Changing a minibinder for an ArsR family regulator

The target is an ArsR family transcriptional regulator from the Asgard group.

Target sequence: MFEKLSKEDFKFFLLNSKKEISYIFGILDDREALDVISFLFYEPSNFKTLKAEFTHIDKNKLSSYLSNFWDFGIIEINIHDKYQITKTGKKFFQLTIQLVVESLMSHEITDEKMRKILVQKVGEKELKQFKKERQENKAKGIQLSMIRI

Starting binder sequence: SMEERVRSQLEKLISATREFIEEQKRRGVSREMQRAFVQGMKKFALYLVESMGAELPPEEIESYLRRLDEAV

A model of the two together, with the target as the first chain:
């Protein structure tokens, strides 16, 4: 039913799903960090290239983001001394975004571009049905605060 | 059903978590960071259940959370 996102759509959802991603990756609860990781997803880069791409990010702050990504195992340095997303990290981000998008199919979507992408991928009628099913279940639903982590 | 969709999503999440934790271990990521990652995965699992509006028994949800903890 839901198919693989294009590069442009995947990047869009990655950049606009900060809240959901931050549940997993607290180090990405920062728009600048999210911008850097989304760039590295498609463009292996050394520090000089990253600094040139993100001129508005302080050098020490950029280094701190990369250190955090490294510590979590979502980036590595390849044989050309460039940062890149690890193979496992890439698979994990792709799954995470897929699951976020699937959850959004049942919600009222206020971002116009996000709504257009979902309508194109799924169809207006099907989105309304997912929303209806969620709303009917929510009246009986579980409260997250009652489940201990 | 919505419940079946969420169960499938949670199984995929657990499988991906195990694979990622094994990669972290191979790279020498600290046990503390591994636990932090799994805590995040548990929060995300609860997000999926609530967001999709699935009506799963609490004991079943707790079982998924334990399986995530076991990845470390």
């Amino acid at each position: 039913m839901f198919e693989k996102l294009s590069k442009e759509d995947f990047k869009f959802f990655l950049l606009n799903s900060k809240k959901e991603i931050s549940y997993i990756f607290g180090i990405l609860d920062d728009r600048e960090a999210l911008d850097v990781i989304s760039f590295l997803f498609y463009e292996p880069s050394n520090f000089k290239t990253l600094k040139a791409e993100f001129t508005h990010i302080d050098k020490n702050k950029l280094s701190s983001y990369l250190s955090n990504f490294w510590d979590f195992g979502i980036i590595e340095i390849n044989i050309h001394d460039k940062y890149q997303i690890t193979k496992t990290g890439k698979k994990f981000f792709q799954l995470t975004i897929q699951l976020v998008v699937e959850s959004l199919m049942s919600h009222e979507i206020t971002d116009e571009k996000m709504r257009k992408i979902l309508v194109q991928k799924v169809g207006e009628k099907e989105l309304k049905q997912f929303k209806k099913e969620r709303q009917e279940n929510k009246a009986k639903g579980i409260q997250l605060s009652m489940i201990r982590i | 059903s919505m419940e079946e969709r969420v169960r499938s999503q949670l199984e995929k999440l657990i499988s991906a978590t195990r694979e990622f934790i094994e990669e972290q271990k191979r790279r020498g990521v600290s046990r503390e960071m591994q636990r932090a990652f799994v805590q995040g995965m548990k929060k995300f699992a609860l997000y999926l259940v609530e967001s999709m509006g699935a009506e799963l028994p609490p004991e079943e949800i707790e079982s998924y959370l334990r399986r995530l903890d076991e990845a470390v």

All structures and outcomes here are predictions from a structural model, and none has been verified by measurement.

1. Q: Relative to the parent (the best design so far), would tryptophan in place of the binder's Phe44 be expected to raise or lower binding? A: Lower it sharply, most likely. Phe44, in the binder's second helix, rests against the target's Ile24, Thr96, Leu99 and Val100. Tryptophan reaches the target's Glu20 but loses Val100. The binder's Gln24 and Arg27 gain contacts, while its Glu23, Phe37 and Leu46 lose some, suggesting that the larger ring disturbs the fit well beyond its own site.

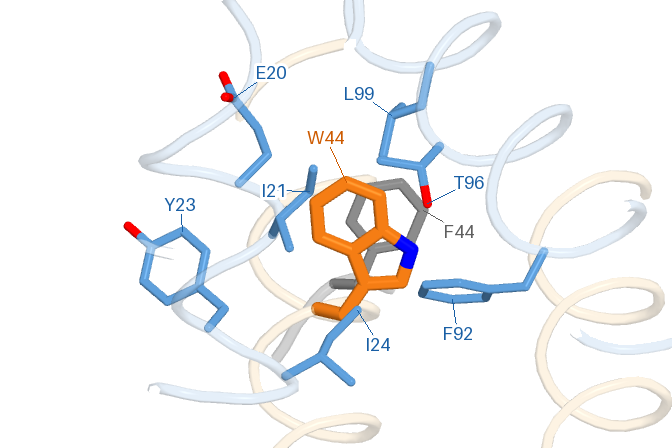
Tryptophan in place of Phe44 near target Ile24, Thr96 and Leu99, with the old side chain gray, the new one orange and target residues blue. In every panel, a dashed line is a polar contact in that particular model; some don't hold up in repeat predictions, and the text doesn't count them.

2. Q: Is the candidate with glutamine in place of Glu19 and alanine in place of Phe20 likely to strengthen binding? A: No, it probably weakens it greatly, and the model cannot place it reliably. In the parent's first helix, Glu19 forms a salt bridge with the target's Lys91, and Phe20 covers the target's Gly73, Ile74, Thr88 and Gly89. Losing either the charge or the ring could be responsible.

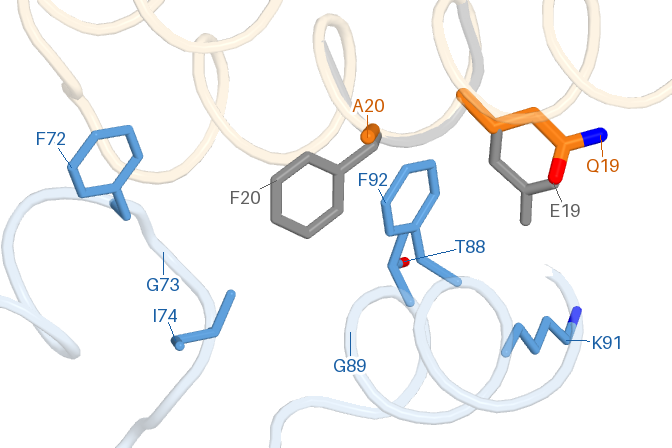
Glutamine in place of Glu19 and alanine in place of Phe20, overlaid on the parent's pose near target Ile74, Thr88 and Lys91.

3. Q: In which direction is alanine in place of Gly53 predicted to shift affinity? A: Upward; affinity likely rises, and this candidate becomes the parent. The position, in the loop after the second helix, keeps its backbone hydrogen bond to the target's Asn137. The binder's Phe20, Val29 and Ser51 gain contacts with the target's Phe92, Asp71 and His107 respectively, though Phe37 loses the target's Ile24. Alanine is less flexible than glycine and may steady the loop.

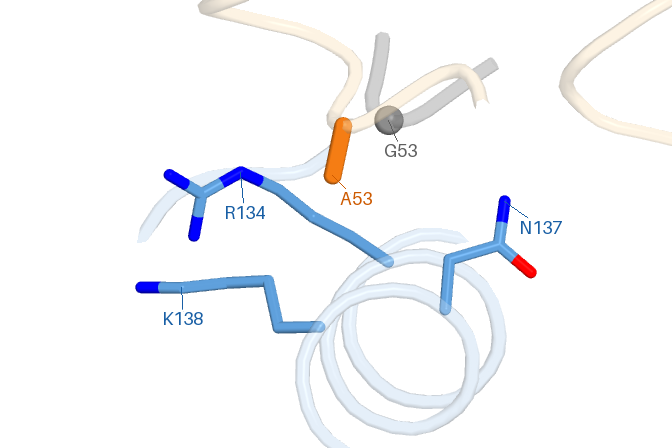
Alanine in place of Gly53 near target Arg134, Asn137 and Lys138.

4. Q: Do valine in place of Glu19 and arginine in place of Tyr47 leave predicted binding intact? A: No, they probably impair it severely, leaving the binding position uncertain. The parent's Tyr47, in the second helix, lies against the target's Glu20 and Tyr23 and hydrogen-bonds to its Ser103. Flexible arginine may be a poor substitute for that ring, but valine also removes the salt bridge to the target's Lys91, so the effects cannot be separated.

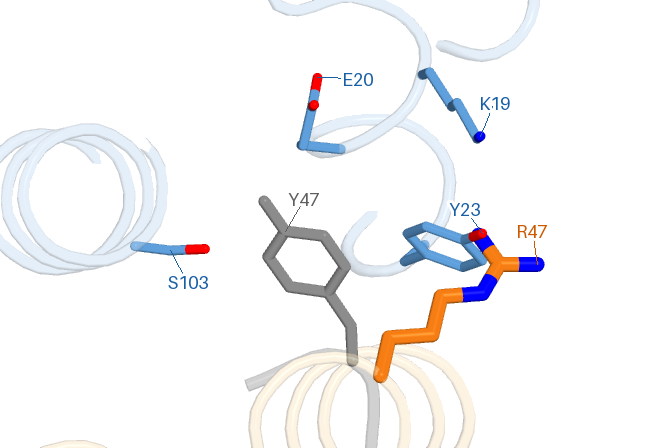
Arginine in place of Tyr47, overlaid on the parent's pose near target Glu20, Tyr23 and Ser103.

5. Q: Before ordering a candidate with tryptophan in place of Met2 and methionine in place of Lys43, should we expect binding to suffer? A: Yes, predicted binding suffers badly, and no dependable complex emerges. The parent's Met2, at the start of the first helix, touches the target's Glu133 and Arg134, while Lys43, in the second, meets the target's Tyr23. Added bulk or lost charge could matter, but these contacts do not settle which.

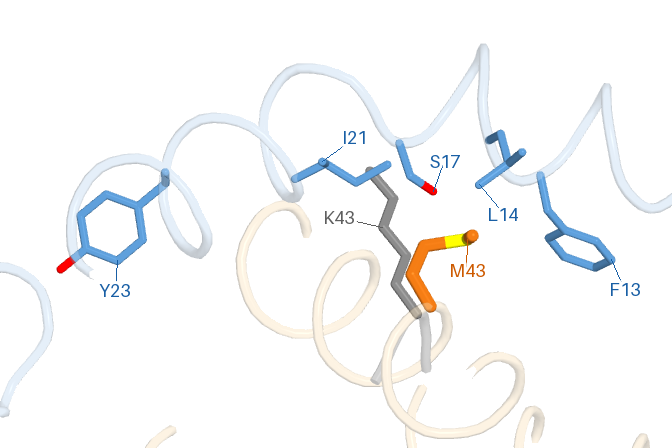
Methionine in place of Lys43 near target Ile21 and Tyr23.

6. Q: If phenylalanine in place of Lys12 were the only difference from the parent, would predicted binding remain the same? A: No, it would likely fall steeply, with no clear docking arrangement. Lys12, in the first helix, lies along the target's Leu95. Although that neighbor is hydrophobic, the site may need a flexible chain with a charged tip more than a rigid ring.

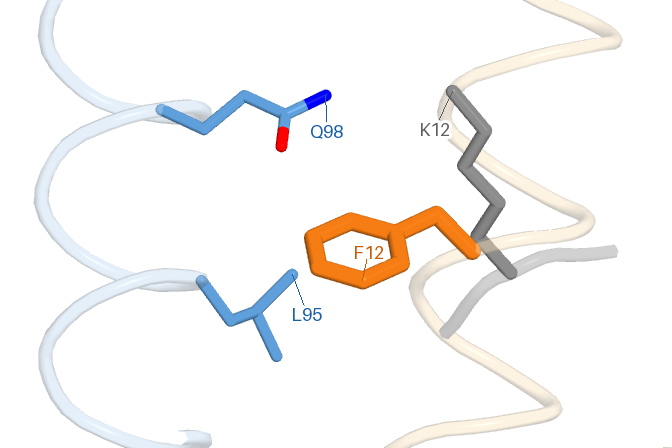
Phenylalanine in place of Lys12 near target Leu95 and Gln98.

7. Q: Would tyrosine in place of Arg5 and tryptophan in place of Met41 be expected to raise or lower binding? A: Lower it considerably, most likely. In the first helix, position 5 trades the target's Phe130 and a salt bridge with Glu133 for Met105 and a hydrogen bond to Glu102. In the second, tryptophan keeps methionine's contacts with the target's Ile24 and Phe92 and adds Thr96. The binder's Met2, Lys12 and Val29 each lose a contact, so one or both rings may be displacing the helices.

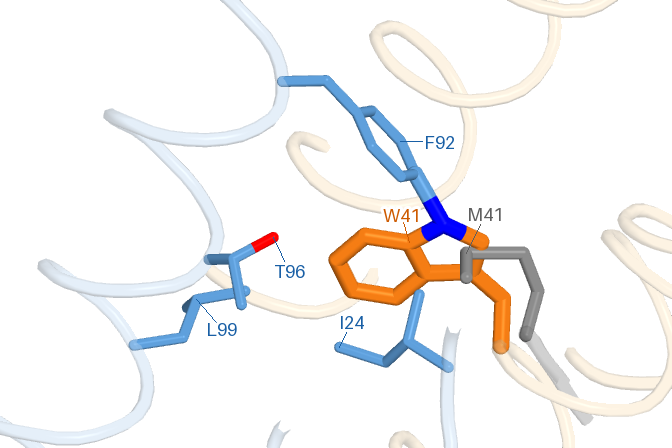
Tryptophan in place of Met41 near target Ile24, Phe92 and Thr96.

8. Q: Are leucine in place of Phe44 and glutamine in place of Leu48 likely to strengthen binding? A: No, they probably weaken it greatly. Leucine keeps the target's Ile24 and Leu99 but loses Thr96 and Val100. One helical turn away, glutamine still touches the target's Leu99 and adds a hydrogen bond to its backbone. The binder's Tyr47 and Ser51, however, each lose a hydrogen bond. Together, the changes seem to cover this largely nonpolar patch less well.

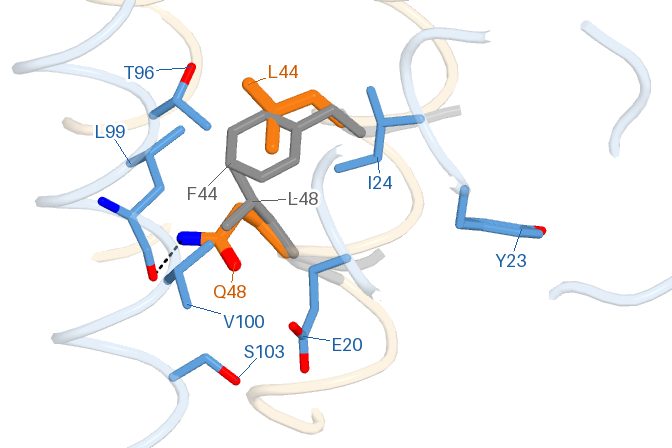
Leucine in place of Phe44 and glutamine in place of Leu48 near target Ile24, Thr96, Leu99 and Val100.

9. Q: In which direction are lysine in place of Arg5 and phenylalanine in place of Met33 predicted to shift affinity? A: Downward; affinity likely drops a long way, and the binder's placement becomes unreliable. Lysine keeps the charge that pairs with the target's Glu133 but lacks arginine's flat end group. Met33, early in the second helix, meets the target's Phe72, where a stiff ring may fit poorly. Either change could explain the drop.

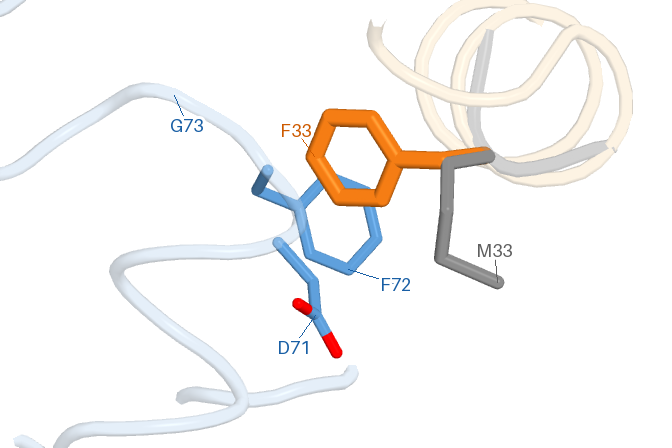
Phenylalanine in place of Met33, overlaid on the parent's pose near target Asp71, Phe72 and Gly73.

10. Q: Does isoleucine in place of Leu13 leave predicted binding intact? A: No, it probably impairs it severely, and the model finds no convincing complex. Leu13, in the first helix, only grazes the target's Leu95 and Leu99, so its contacts do not explain the result. Isoleucine branches closer to the backbone and might upset the binder's own packing.

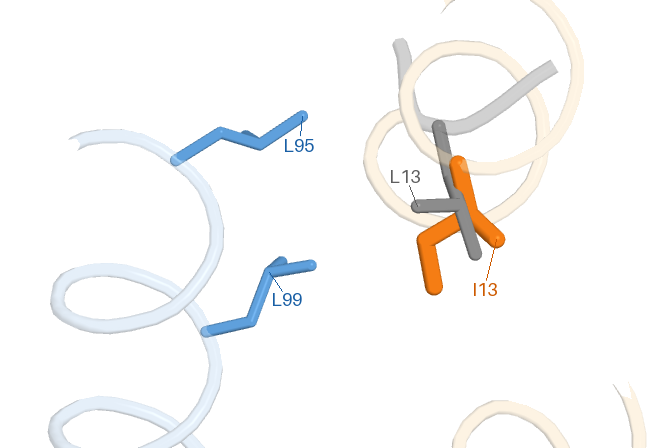
Isoleucine in place of Leu13 near target Leu95 and Leu99.

11. Q: Before ordering leucine in place of Ala53, should we expect it to hurt binding? A: Yes, predicted binding suffers heavily, with no well-defined position on the target. Ala53 hydrogen-bonds to the target's Asn137 through its backbone. That close approach may leave room for a methyl group but little more.

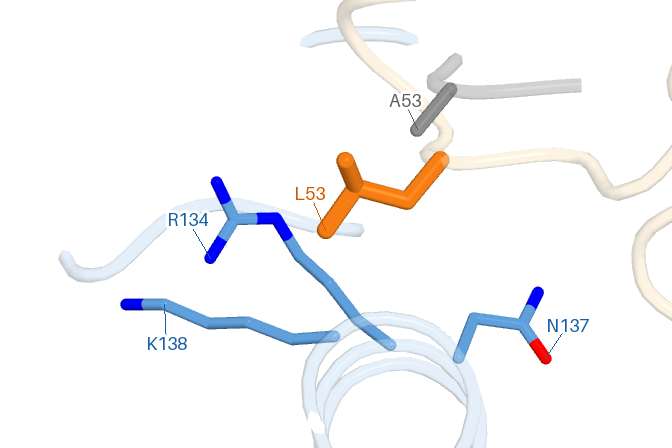
Leucine in place of Ala53 near target Arg134, Asn137 and Lys138.

12. Q: With aspartate in place of Glu55 as the only difference, would predicted binding remain the same? A: Yes, it would stay about the same, and the parent is kept. Both loop residues touch the target's Lys140, and the shorter aspartate adds a salt bridge to it. Such a pair may be worth little if it is exposed to water.

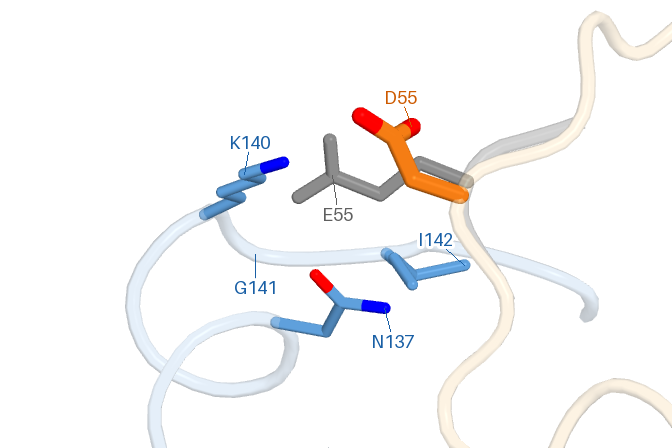
Aspartate in place of Glu55 near target Asn137, Lys140 and Gly141.

13. Q: Would proline in place of Ala16 be expected to raise or lower binding? A: Lower it sharply, most likely, leaving the docking in doubt. Ala16 sits midway along the first helix, against the target's Phe92. Proline cannot donate a backbone hydrogen bond and probably distorts this helix.

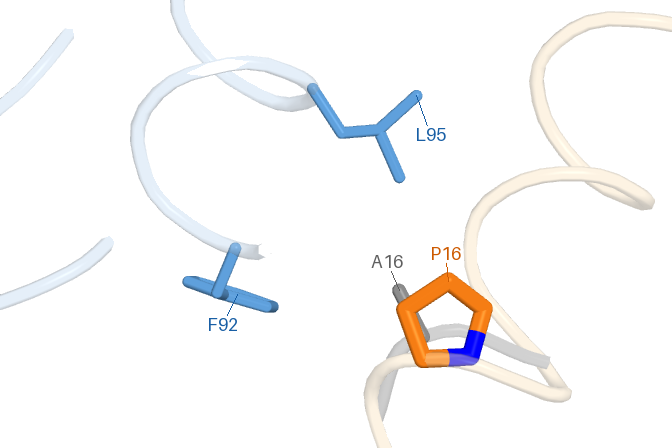
Proline in place of Ala16, overlaid on the parent's pose near target Phe92 and Leu95.

14. Q: Are arginine in place of Lys12 and aspartate in place of Glu23 likely to strengthen binding? A: Yes, likely, and both changes pass into the new parent. Arginine keeps the contact with the target's Leu95 and adds a salt bridge to its Glu102. Further along the first helix, aspartate stays against the target's Thr88 and now hydrogen-bonds to it. The binder's Leu13 gains the target's Leu99, and Arg27 trades a backbone bond with the target's Ile75 for contact with Thr86. Both new side chains keep their charge while changing reach, and either may account for the gain.

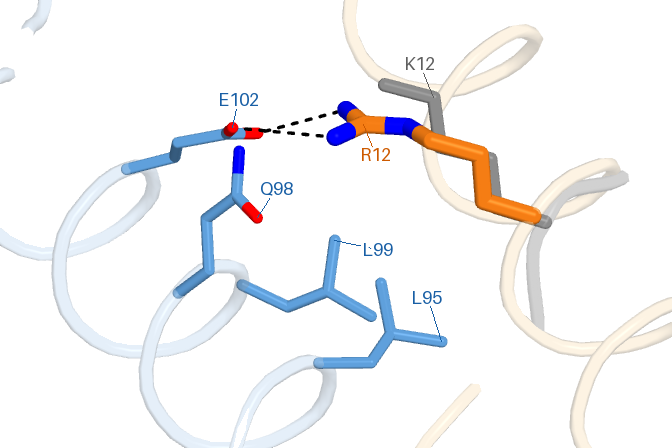
Arginine in place of Lys12 near target Leu95, Leu99 and Glu102.

15. Q: In which direction is isoleucine in place of Phe37 predicted to shift affinity? A: Downward; affinity likely drops steeply, and no trustworthy arrangement remains. Phe37, in the second helix, nestles against the target's Phe25 and Phe92. Isoleucine is also hydrophobic, but probably lacks the reach and flat face to join this aromatic cluster.

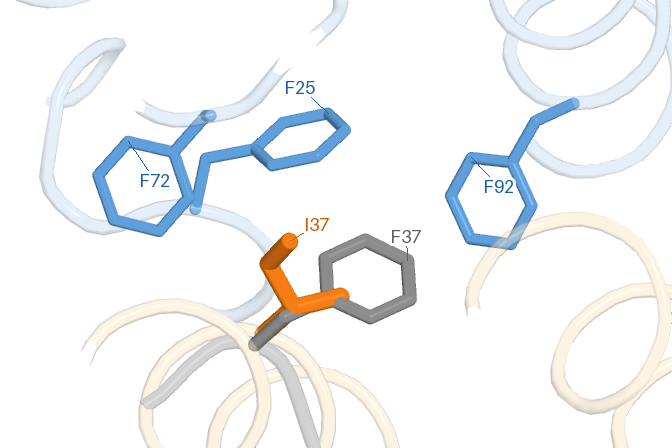
Isoleucine in place of Phe37, overlaid on the parent's pose near target Phe25, Phe72 and Phe92.

16. Q: Do tyrosine in place of Phe20 and valine in place of Ala53 leave predicted binding intact? A: No, they probably impair it badly, and the model cannot settle on a placement. The parent's Phe20 fits against the target's Phe25, Ile74, Thr88 and Gly89, where a hydroxyl may lack room. Valine may crowd the loop beside the target's Asn137, as leucine seems to. Neither change is tested alone.

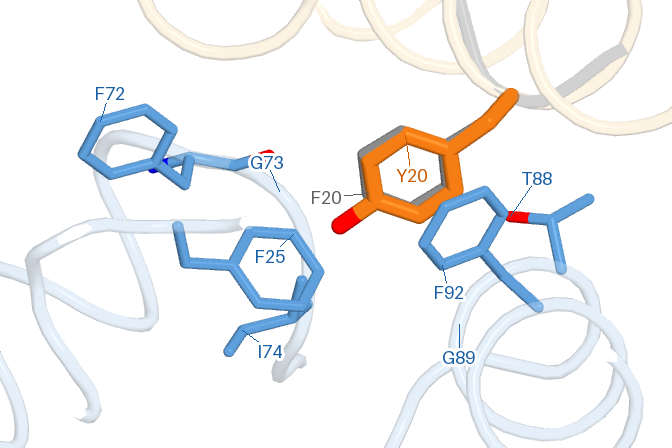
Tyrosine in place of Phe20, overlaid on the parent's pose near target Phe25, Ile74, Thr88 and Gly89.

17. Q: Before ordering serine in place of Met41, should we expect it to hurt binding? A: No, it is predicted to help, and this candidate becomes the parent. Methionine presses on the target's Ile24 and Phe92, whereas serine only brushes Ile24. The binder's Phe37 gains the target's Phe72, while Leu13 loses the target's Leu99. The contacts alone do not explain the gain, but less bulk may let the neighboring rings settle.

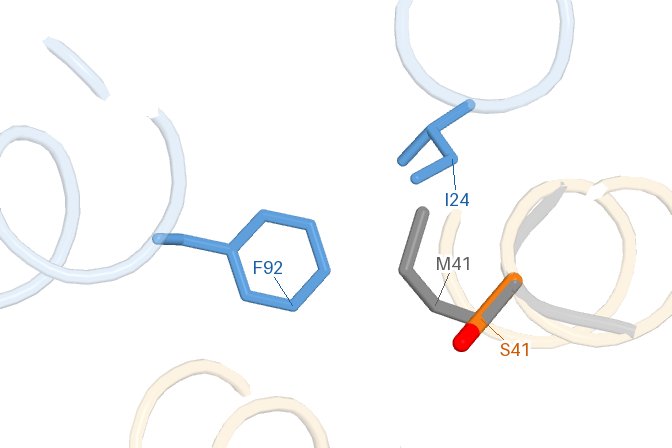
Serine in place of Met41 near target Ile24 and Phe92.

18. Q: With isoleucine in place of Phe44 as the only difference, would predicted binding remain the same? A: No, it would likely decrease. Isoleucine keeps the target's Tyr23 and Ile24 but loses Thr96, Leu99 and Val100. New contacts from the binder's Tyr47 to the target's Ser103, and from Glu50 to the target's Leu144, apparently do not compensate. Phenylalanine seems the right size to span both target helices.

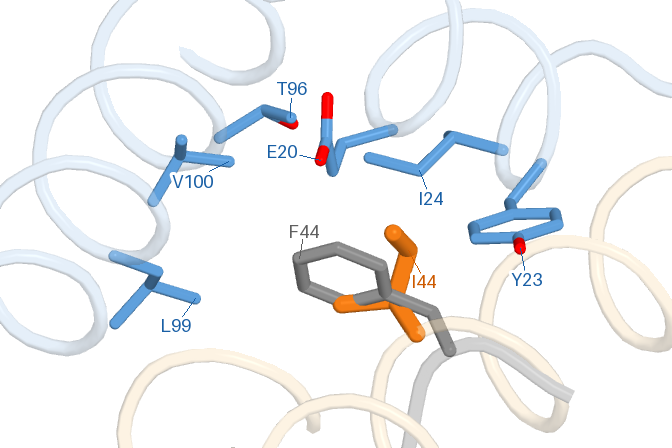
Isoleucine in place of Phe44 near target Tyr23, Ile24, Thr96, Leu99 and Val100.

19. Q: Would arginine in place of Ser41 be expected to raise or lower binding? A: Lower it greatly, most likely, with no reliable complex. Serine sits just at the edge of the target's Ile24. Arginine would probably force both bulk and charge into a tight, nonpolar space.

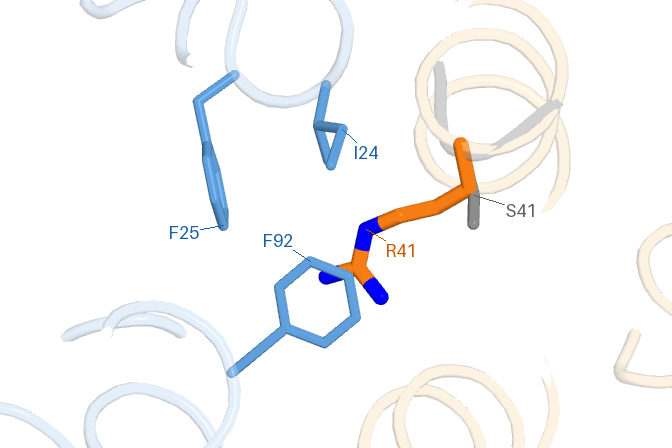
Arginine in place of Ser41, overlaid on the parent's pose near target Ile24, Phe25 and Phe92.

The best design overall is candidate 17, which carries arginine in place of Lys12, aspartate in place of Glu23, serine in place of Met41 and alanine in place of Gly53. It is predicted to bind far better than the starting design, with a confidently modelled interface.

Final binder sequence: SMEERVRSQLERLISATREFIEDQKRRGVSREMQRAFVQGSKKFALYLVESMAAELPPEEIESYLRRLDEAV

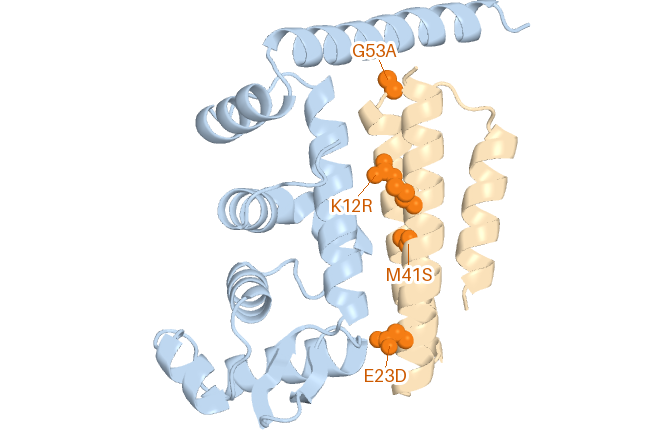
The final complex, with the target pale blue, the binder pale orange and the side chains that differ from the start as orange spheres.

Against this target, the predictions favor a core of binder phenylalanines: Phe37 among the target's Phe25, Phe72 and Phe92, and Phe44 spanning the target's Ile24 to Leu99 and Val100. The binder's Phe20, Tyr47 and Leu48 also look worth keeping, though they are changed only in pairs with other residues. Small side chains are favored at binder positions 41 (serine) and 53 (alanine), and Leu13 and Ala16 are best retained.

Around that core, the predictions favor matched polar partners. The binder's Arg5, Arg12 and Glu19 pair with the target's Glu133, Glu102 and Lys91 respectively, and the binder's Asp23 bonds to the target's Thr88, although none is shown to help on its own. Either acid serves at binder position 55. The predictions argue against bulk at positions 41 and 53, phenylalanine at 12, proline at 16, and replacing the core rings with branched chains or tryptophan.